# Shaping a minibinder against ThiS

The target was the bacterial thiamine biosynthesis protein ThiS.

Target sequence: MRITVNGKQEDIKLARPTIADLLTQYSLQEKTVIIEANGEIIPKESLSSTHLKEGDRLEIVQFVGGG

Starting binder: DEKRFLRKVRILARIGSNLIKFVAENKRLTKKARKVLKKLEREPSEETLQELSKVLAEFLKYMSGDPDINPAYVKVRLQ

Computed backbone of the complex, before any changes:
Amino acid sequence: MRITVNGKQEDIKLARPTIADLLTQYSLQEKTVIIEANGEIIPKESLSSTHLKEGDRLEIVQFVGGG
Amino acid sequence: DEKRFLRKVRILARIGSNLIKFVAENKRLTKKARKVLKKLEREPSEETLQELSKVLAEFLKYMSGDPDINPAYVKVRLQ
């Protein structure tokens, strides 16, 4: 399936991915990100239950430590 | 690269606006975010983008309840 992540098109090969599955593929920890999907903020407790679909628009903001 | 900067501005500003709606109960934080977003719209600069990034980290800390998040020391990375 094809989605947009931070303005870039991504081809996702997983069969029925959740947002949590996508974060795992990017090696991102849930506690270090803010996720917006199709204009809605997705809280941490919903990441594993929110499925991606063709054409979804995601914004993923990662916070990394300075030290 | 001005194109990369403006893309960051657009993405982070949209996230900030939606966070204000999502965390409307925290008046102090949402008021702070609105001020920075207005400043960024008027004068989009790296300094103001860094101010917004710190406010976004404050939202992350608030929503996660994680005491180890220090907004002053985090950096924002777009995937």

Every structure and binding outcome here was predicted by computer, and none was measured.

## The binder's loop and flanking helices

The first mutant, p.Ile69Phe + p.Tyr73Lys, changed a binder loop where Ile69 grazed target Lys31 and Tyr73 shared a backbone hydrogen bond with target Gly66. Following these substitutions, the binder was predicted to bind more strongly. Phe69 settled against target Phe63, while Lys73 only brushed the target's tail. Aromatic packing may have helped, though neither change was tested alone. This mutant became the template, the best design so far and the base for further substitutions.

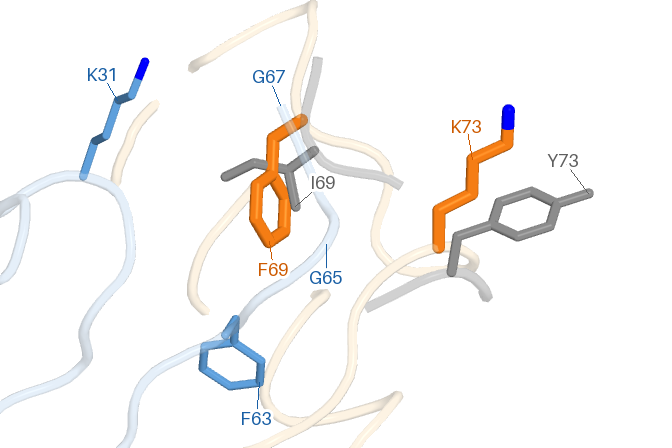
The p.Ile69Phe + p.Tyr73Lys sites, with old side chains in gray, new ones in orange, and target Lys31, Phe63, Gly65 and Gly67 in blue. Dashes in these pictures mark polar contacts in a single prediction; some don't hold up in repeat predictions, and the text doesn't count them.

Next came p.Arg7Leu + p.Ala57Ser. Arg7 had hydrogen-bonded to the backbone of target Asn6, and Ala57 had rested on target Phe63. After this pair, predicted affinity was much lower. Leu7 hardly reached Asn6, and binder Lys75 lost its backbone bond to target Val64. Ser57 kept its contact, so the lost bonds, or a hydroxyl beside a nonpolar ring, may have been responsible.

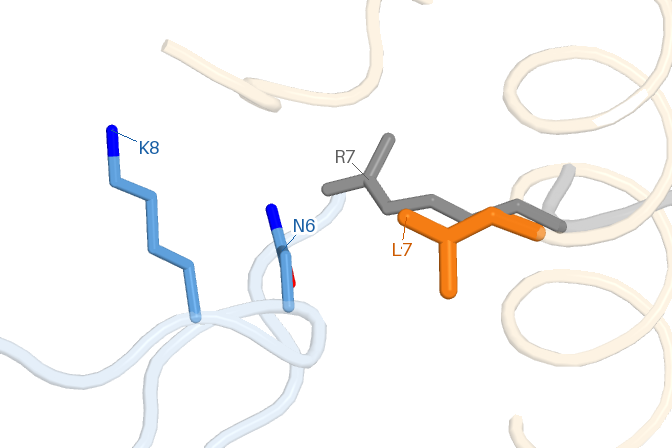
The p.Arg7Leu site with target Asn6 and Lys8.

## Helix 1 and the target's glutamates

In p.Arg7His + p.Asn18Tyr, the arginine bonded to target Asn6 was replaced along with Asn18, which hydrogen-bonded to target Glu36 and touched Ile41. The predicted consequence was greatly weakened binding. No reliable binding arrangement emerged, but histidine may have been too short, or tyrosine too bulky, to keep those bonds.

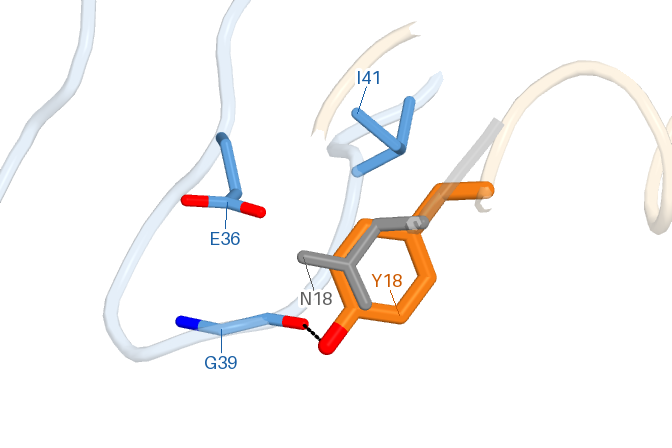
The p.Asn18Tyr site with target Glu36, Gly39 and Ile41.

The mutant p.Arg14Lys + p.Leu19Arg altered Arg14, which touched target Glu36 and formed a salt bridge with Glu59, and Leu19, which lay against target Ile34 and Ile41. Under these substitutions, computed affinity went down sharply. The binder could not be placed with confidence. Burying a charge against two isoleucines was a plausible cause, though the lysine may have contributed.

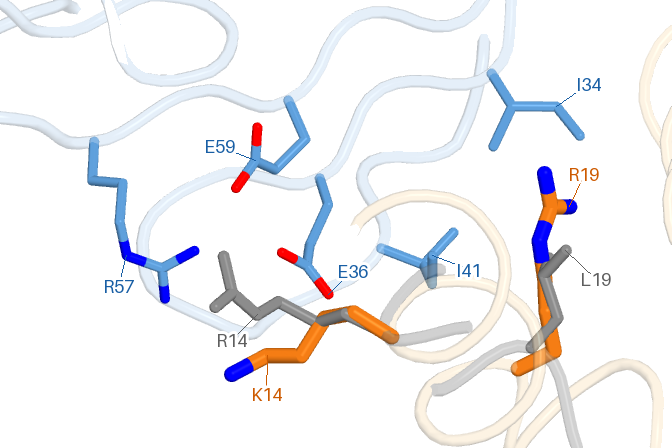
The p.Arg14Lys + p.Leu19Arg mutant laid onto the template's pose, with target Ile34, Glu36, Ile41 and Glu59.

With p.Ile11Trp + p.Leu56Ala, one side chain grew and another shrank. Ile11 had contacted target Asn6 and Glu59, and Leu56 target Phe63. Following the pair, the binder was expected to bind far more weakly. The modelled complex was too uncertain to read. Tryptophan might have crowded the interface, or alanine left a gap beside Phe63.

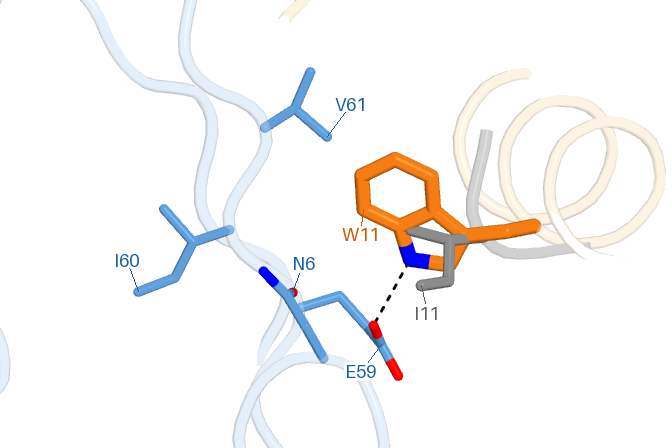
The p.Ile11Trp site with target Asn6, Glu59, Ile60 and Val61.

## The hydrophobic face

The single substitution p.Leu60Met changed a helix 3 leucine nestled among target Thr32, Ile34 and Phe63. After it, modelled affinity was lower. Methionine kept those neighbors and added target Lys31 and Val33, so wider contact was no guarantee of improvement. Its flexible chain may have cost more to hold in place.

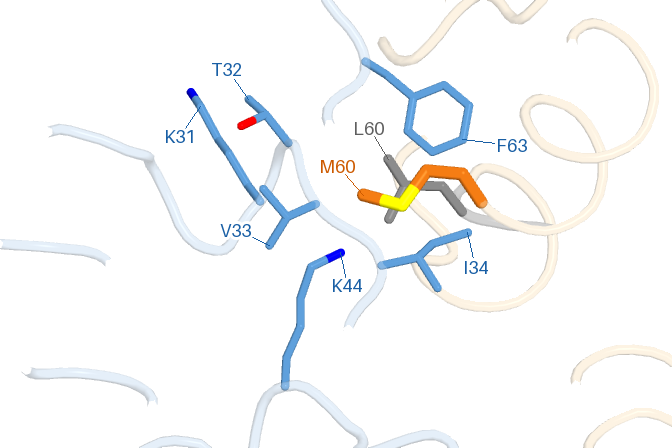
The p.Leu60Met site with target Lys31, Thr32, Val33, Ile34 and Phe63.

Two rings were removed in p.Phe22Leu + p.Phe69Gly: Phe22 had covered target Ile41 and Pro43, and Phe69 had met target Phe63. The computed consequence was severely weakened binding. Leu22 reached only Ile41, and Gly69 made no lasting contact. Lost nonpolar packing at either site, perhaps with a floppier loop, could explain the drop.

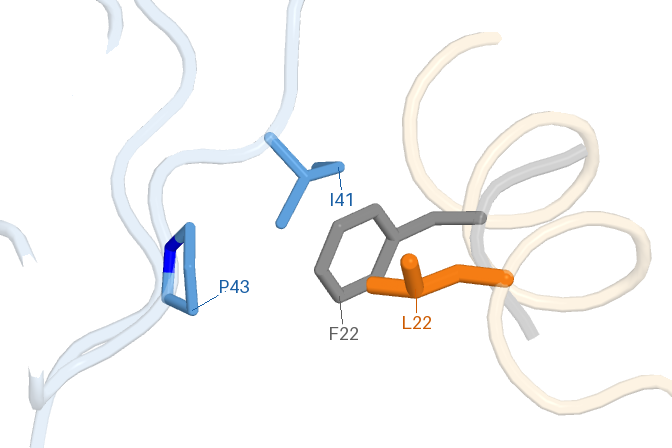
The p.Phe22Leu site with target Ile41 and Pro43.

## The binder's C-terminal end

The mutant p.Phe22Leu + p.Leu78Ile again took the ring off target Ile41 and Pro43, and also changed Leu78, which touched target Val61. Under this pair, predicted affinity went down. Leu22 again missed Pro43, and Ile78 leaned on target Asn6 instead of Val61. Both losing mutants with Leu22 pointed toward a preference for phenylalanine, without isolating it.

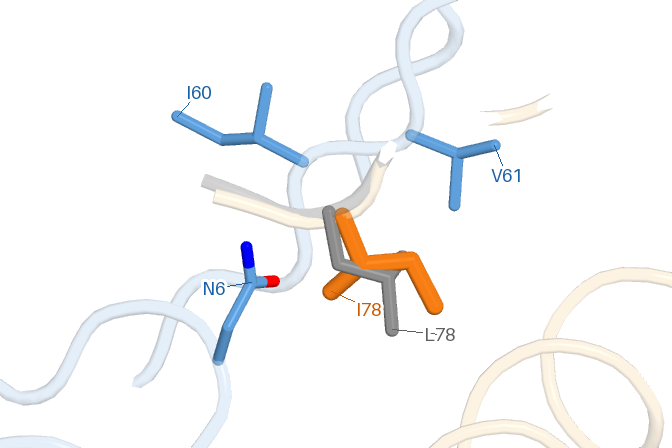
The p.Leu78Ile site with target Asn6, Ile60 and Val61.

Then p.Leu78Pro changed only that leucine beside target Val61. Following it, the binder was predicted to bind much more weakly. Pro78 met target Val5 and Asn6, while binder Arg7 and Gln79 lost their hydrogen bonds to Asn6. Proline's constrained backbone, which lacks an amide hydrogen, probably fitted poorly just past the binder's short strand.

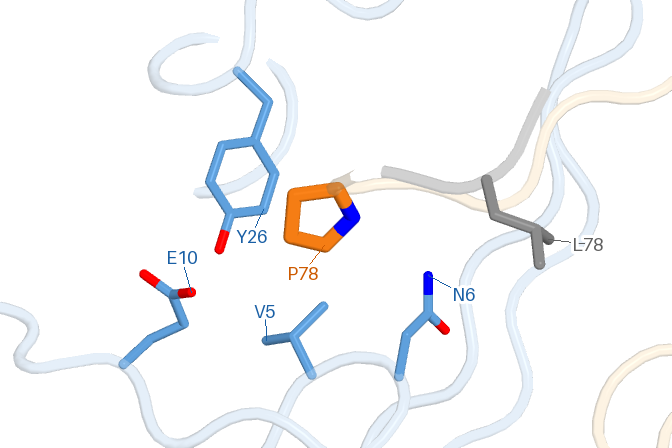
The p.Leu78Pro site, with the old binder laid onto the new pose, and target Val5, Asn6, Glu10 and Tyr26.

## Along the target's tail

In p.Met63Trp + p.Val74Phe, both side chains grew. Binder Met63 had touched target Ile34, and Val74 target Phe63 and Val64. After these substitutions, computed affinity was far lower. Trp63 extended its reach to target Ile41, Ile42 and Pro43, and Phe74 to Gly65, but binder Ile11 and Ile15 lost contact with target Asn6 and Glu59, respectively. The added bulk may have unseated helix 1.

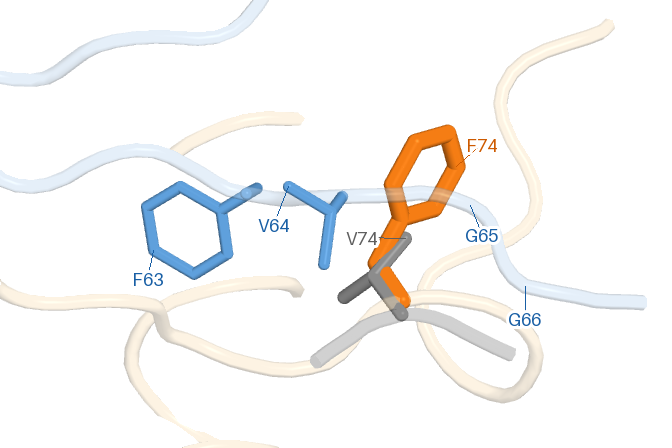
The p.Val74Phe site with target Phe63, Val64, Gly65 and Gly66.

The pair p.Ser53Ala + p.Lys73Tyr changed two residues with only glancing contacts, Ser53 to target Phe63 and Lys73 to target Val64 through Gly66. The predicted consequence was much weaker binding. The restored Tyr73 made a backbone bond to target Gly65, while binder Ile15 and Met63 parted from target Glu59 and Ile34, respectively. The local contacts did not explain so large a loss.

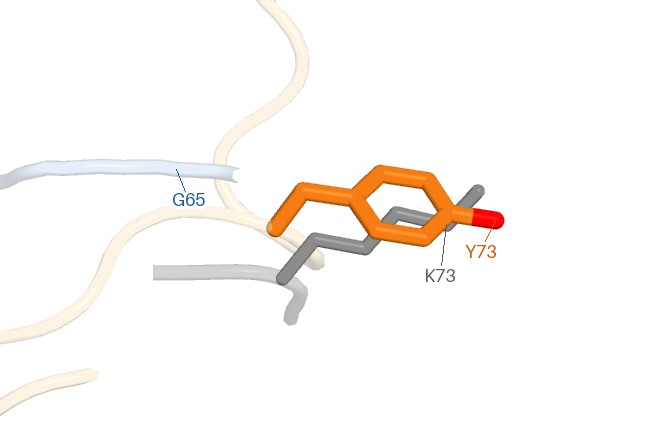
The p.Lys73Tyr site with target Gly65.

On its own, p.Val74Ala trimmed the valine lying against target Phe63 and Val64. Under this substitution, predicted affinity went up. Ala74 kept only the Phe63 contact, but binder Phe69 now reached target Gly66, and binder Asn70 formed a backbone hydrogen bond with that glycine. The smaller side chain apparently let loop and tail settle together. This mutant became the template.

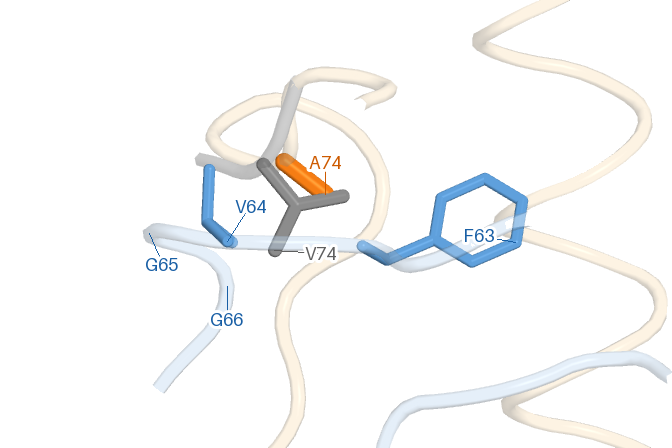
The p.Val74Ala site with target Phe63, Val64, Gly65 and Gly66.

## The charged patch and the paired strands

Next was p.Arg14Asn + p.Lys75Leu. Arg14 formed salt bridges with target Glu36 and Glu59 near the like-charged target Arg57, and Lys75 shared a backbone bond with target Val64. Following the pair, the binder was predicted to bind about as strongly as before, so the template stayed. Asn14 hydrogen-bonded to Glu36, and Leu75 kept the backbone bond. Relief from repulsion may have offset the lost salt bridges.

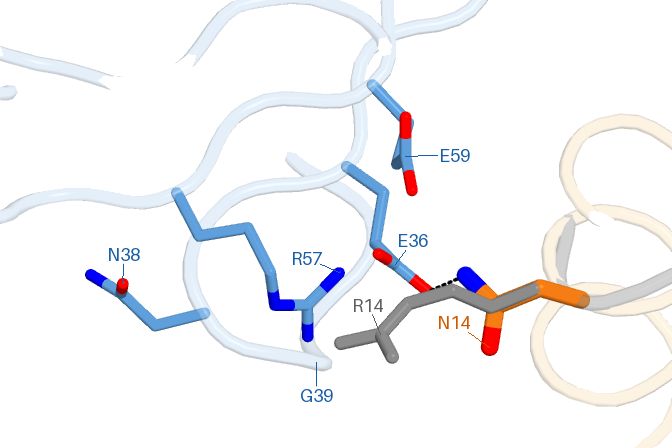
The p.Arg14Asn site with target Glu36, Arg57 and Glu59.

The mutant p.Arg14Gln + p.Leu78Tyr replaced the same salt-bridging arginine and the leucine on target Val61. After it, modelled affinity was roughly the same, and neither change was kept. Gln14 hydrogen-bonded to target Glu36, while Tyr78 touched target Asn6 and hydrogen-bonded to Glu59. Neutral donors seemed able to serve both glutamates.

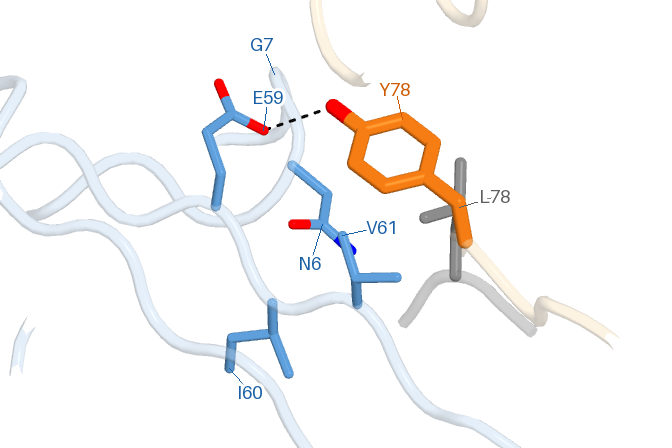
The p.Leu78Tyr site with target Asn6, Glu59 and Val61.

In p.Arg14Tyr + p.Ala57Ile, the arginine facing those glutamates became aromatic, and the alanine on target Phe63 grew. The computed consequence was greatly weakened binding, with no dependable structure of the complex. Either the rigid ring or the branched isoleucine may have lacked room.

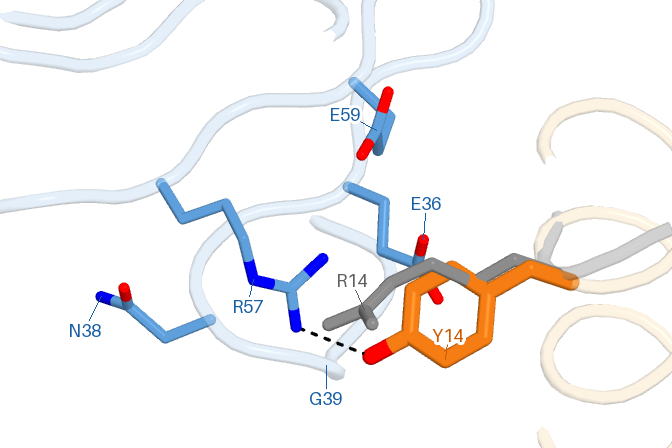
The p.Arg14Tyr site with target Glu36, Arg57 and Glu59.

The pair p.Val76Glu + p.Leu78Val changed a strand valine touching target Val61 and Phe63, and the leucine that also met Val61. Under these substitutions, predicted affinity went up, and both were kept. Glu76 held the valine's contacts, presumably through its methylene groups, while Val78 moved to target Asn6. Binder Asn18 gained packing against target Glu36 and Gly39, and binder Arg77 shifted its packing from target Gln62 to Val64. A subtle reseating may have helped, but the contacts gave no clear explanation, and neither substitution could be credited alone.

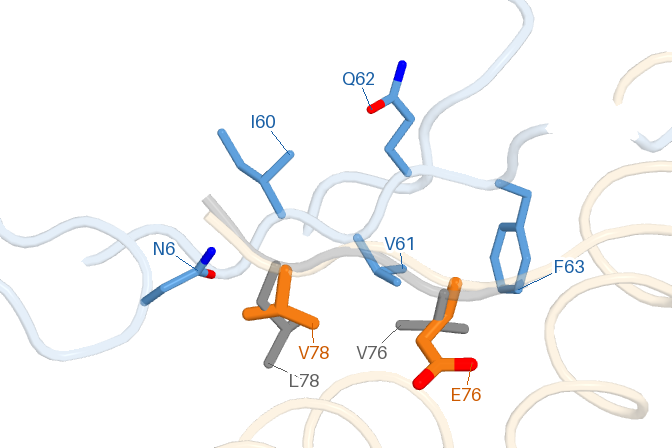
The p.Val76Glu + p.Leu78Val sites with target Asn6, Val61, Gln62 and Phe63.

## The whole interface

The best design carried p.Ile69Phe + p.Tyr73Lys + p.Val74Ala + p.Val76Glu + p.Leu78Val. It was predicted to bind far better than the starting binder, with a confidently modelled interface.

Final binder: DEKRFLRKVRILARIGSNLIKFVAENKRLTKKARKVLKKLEREPSEETLQELSKVLAEFLKYMSGDPDFNPAKAKERVQ

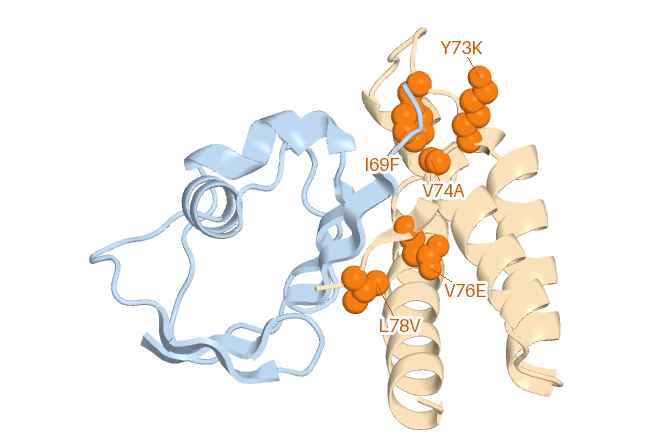
The final complex, with the target in pale blue, the binder in pale orange and the substituted side chains as orange spheres.

The predictions favored a binder that surrounded target Phe63 with nonpolar side chains: Leu56, Ala57, Leu60, an aromatic Phe69 and a small Ala74. Binder Leu12 and Ile15 covered target Val61, while Leu19, Phe22 and Met63 covered the patch formed by target Ile34, Ile41 and Pro43.

The favored polar contacts ran from binder Arg7 to target Asn6, and from Asn18 and position 14 to target Glu36. Position 14 appeared to accept asparagine or glutamine as well as arginine. Backbone bonds from binder positions 70, 75 and 77 held target Gly66, Val64 and Gln62.

The clearest things to avoid, by these predictions, were proline at binder position 78 and methionine at 60. Paired substitutions also cautioned, less conclusively, against a charge at 19, large rings at 11, 14, 18, 63 or 74, and giving up Arg7, Phe22 or Phe69.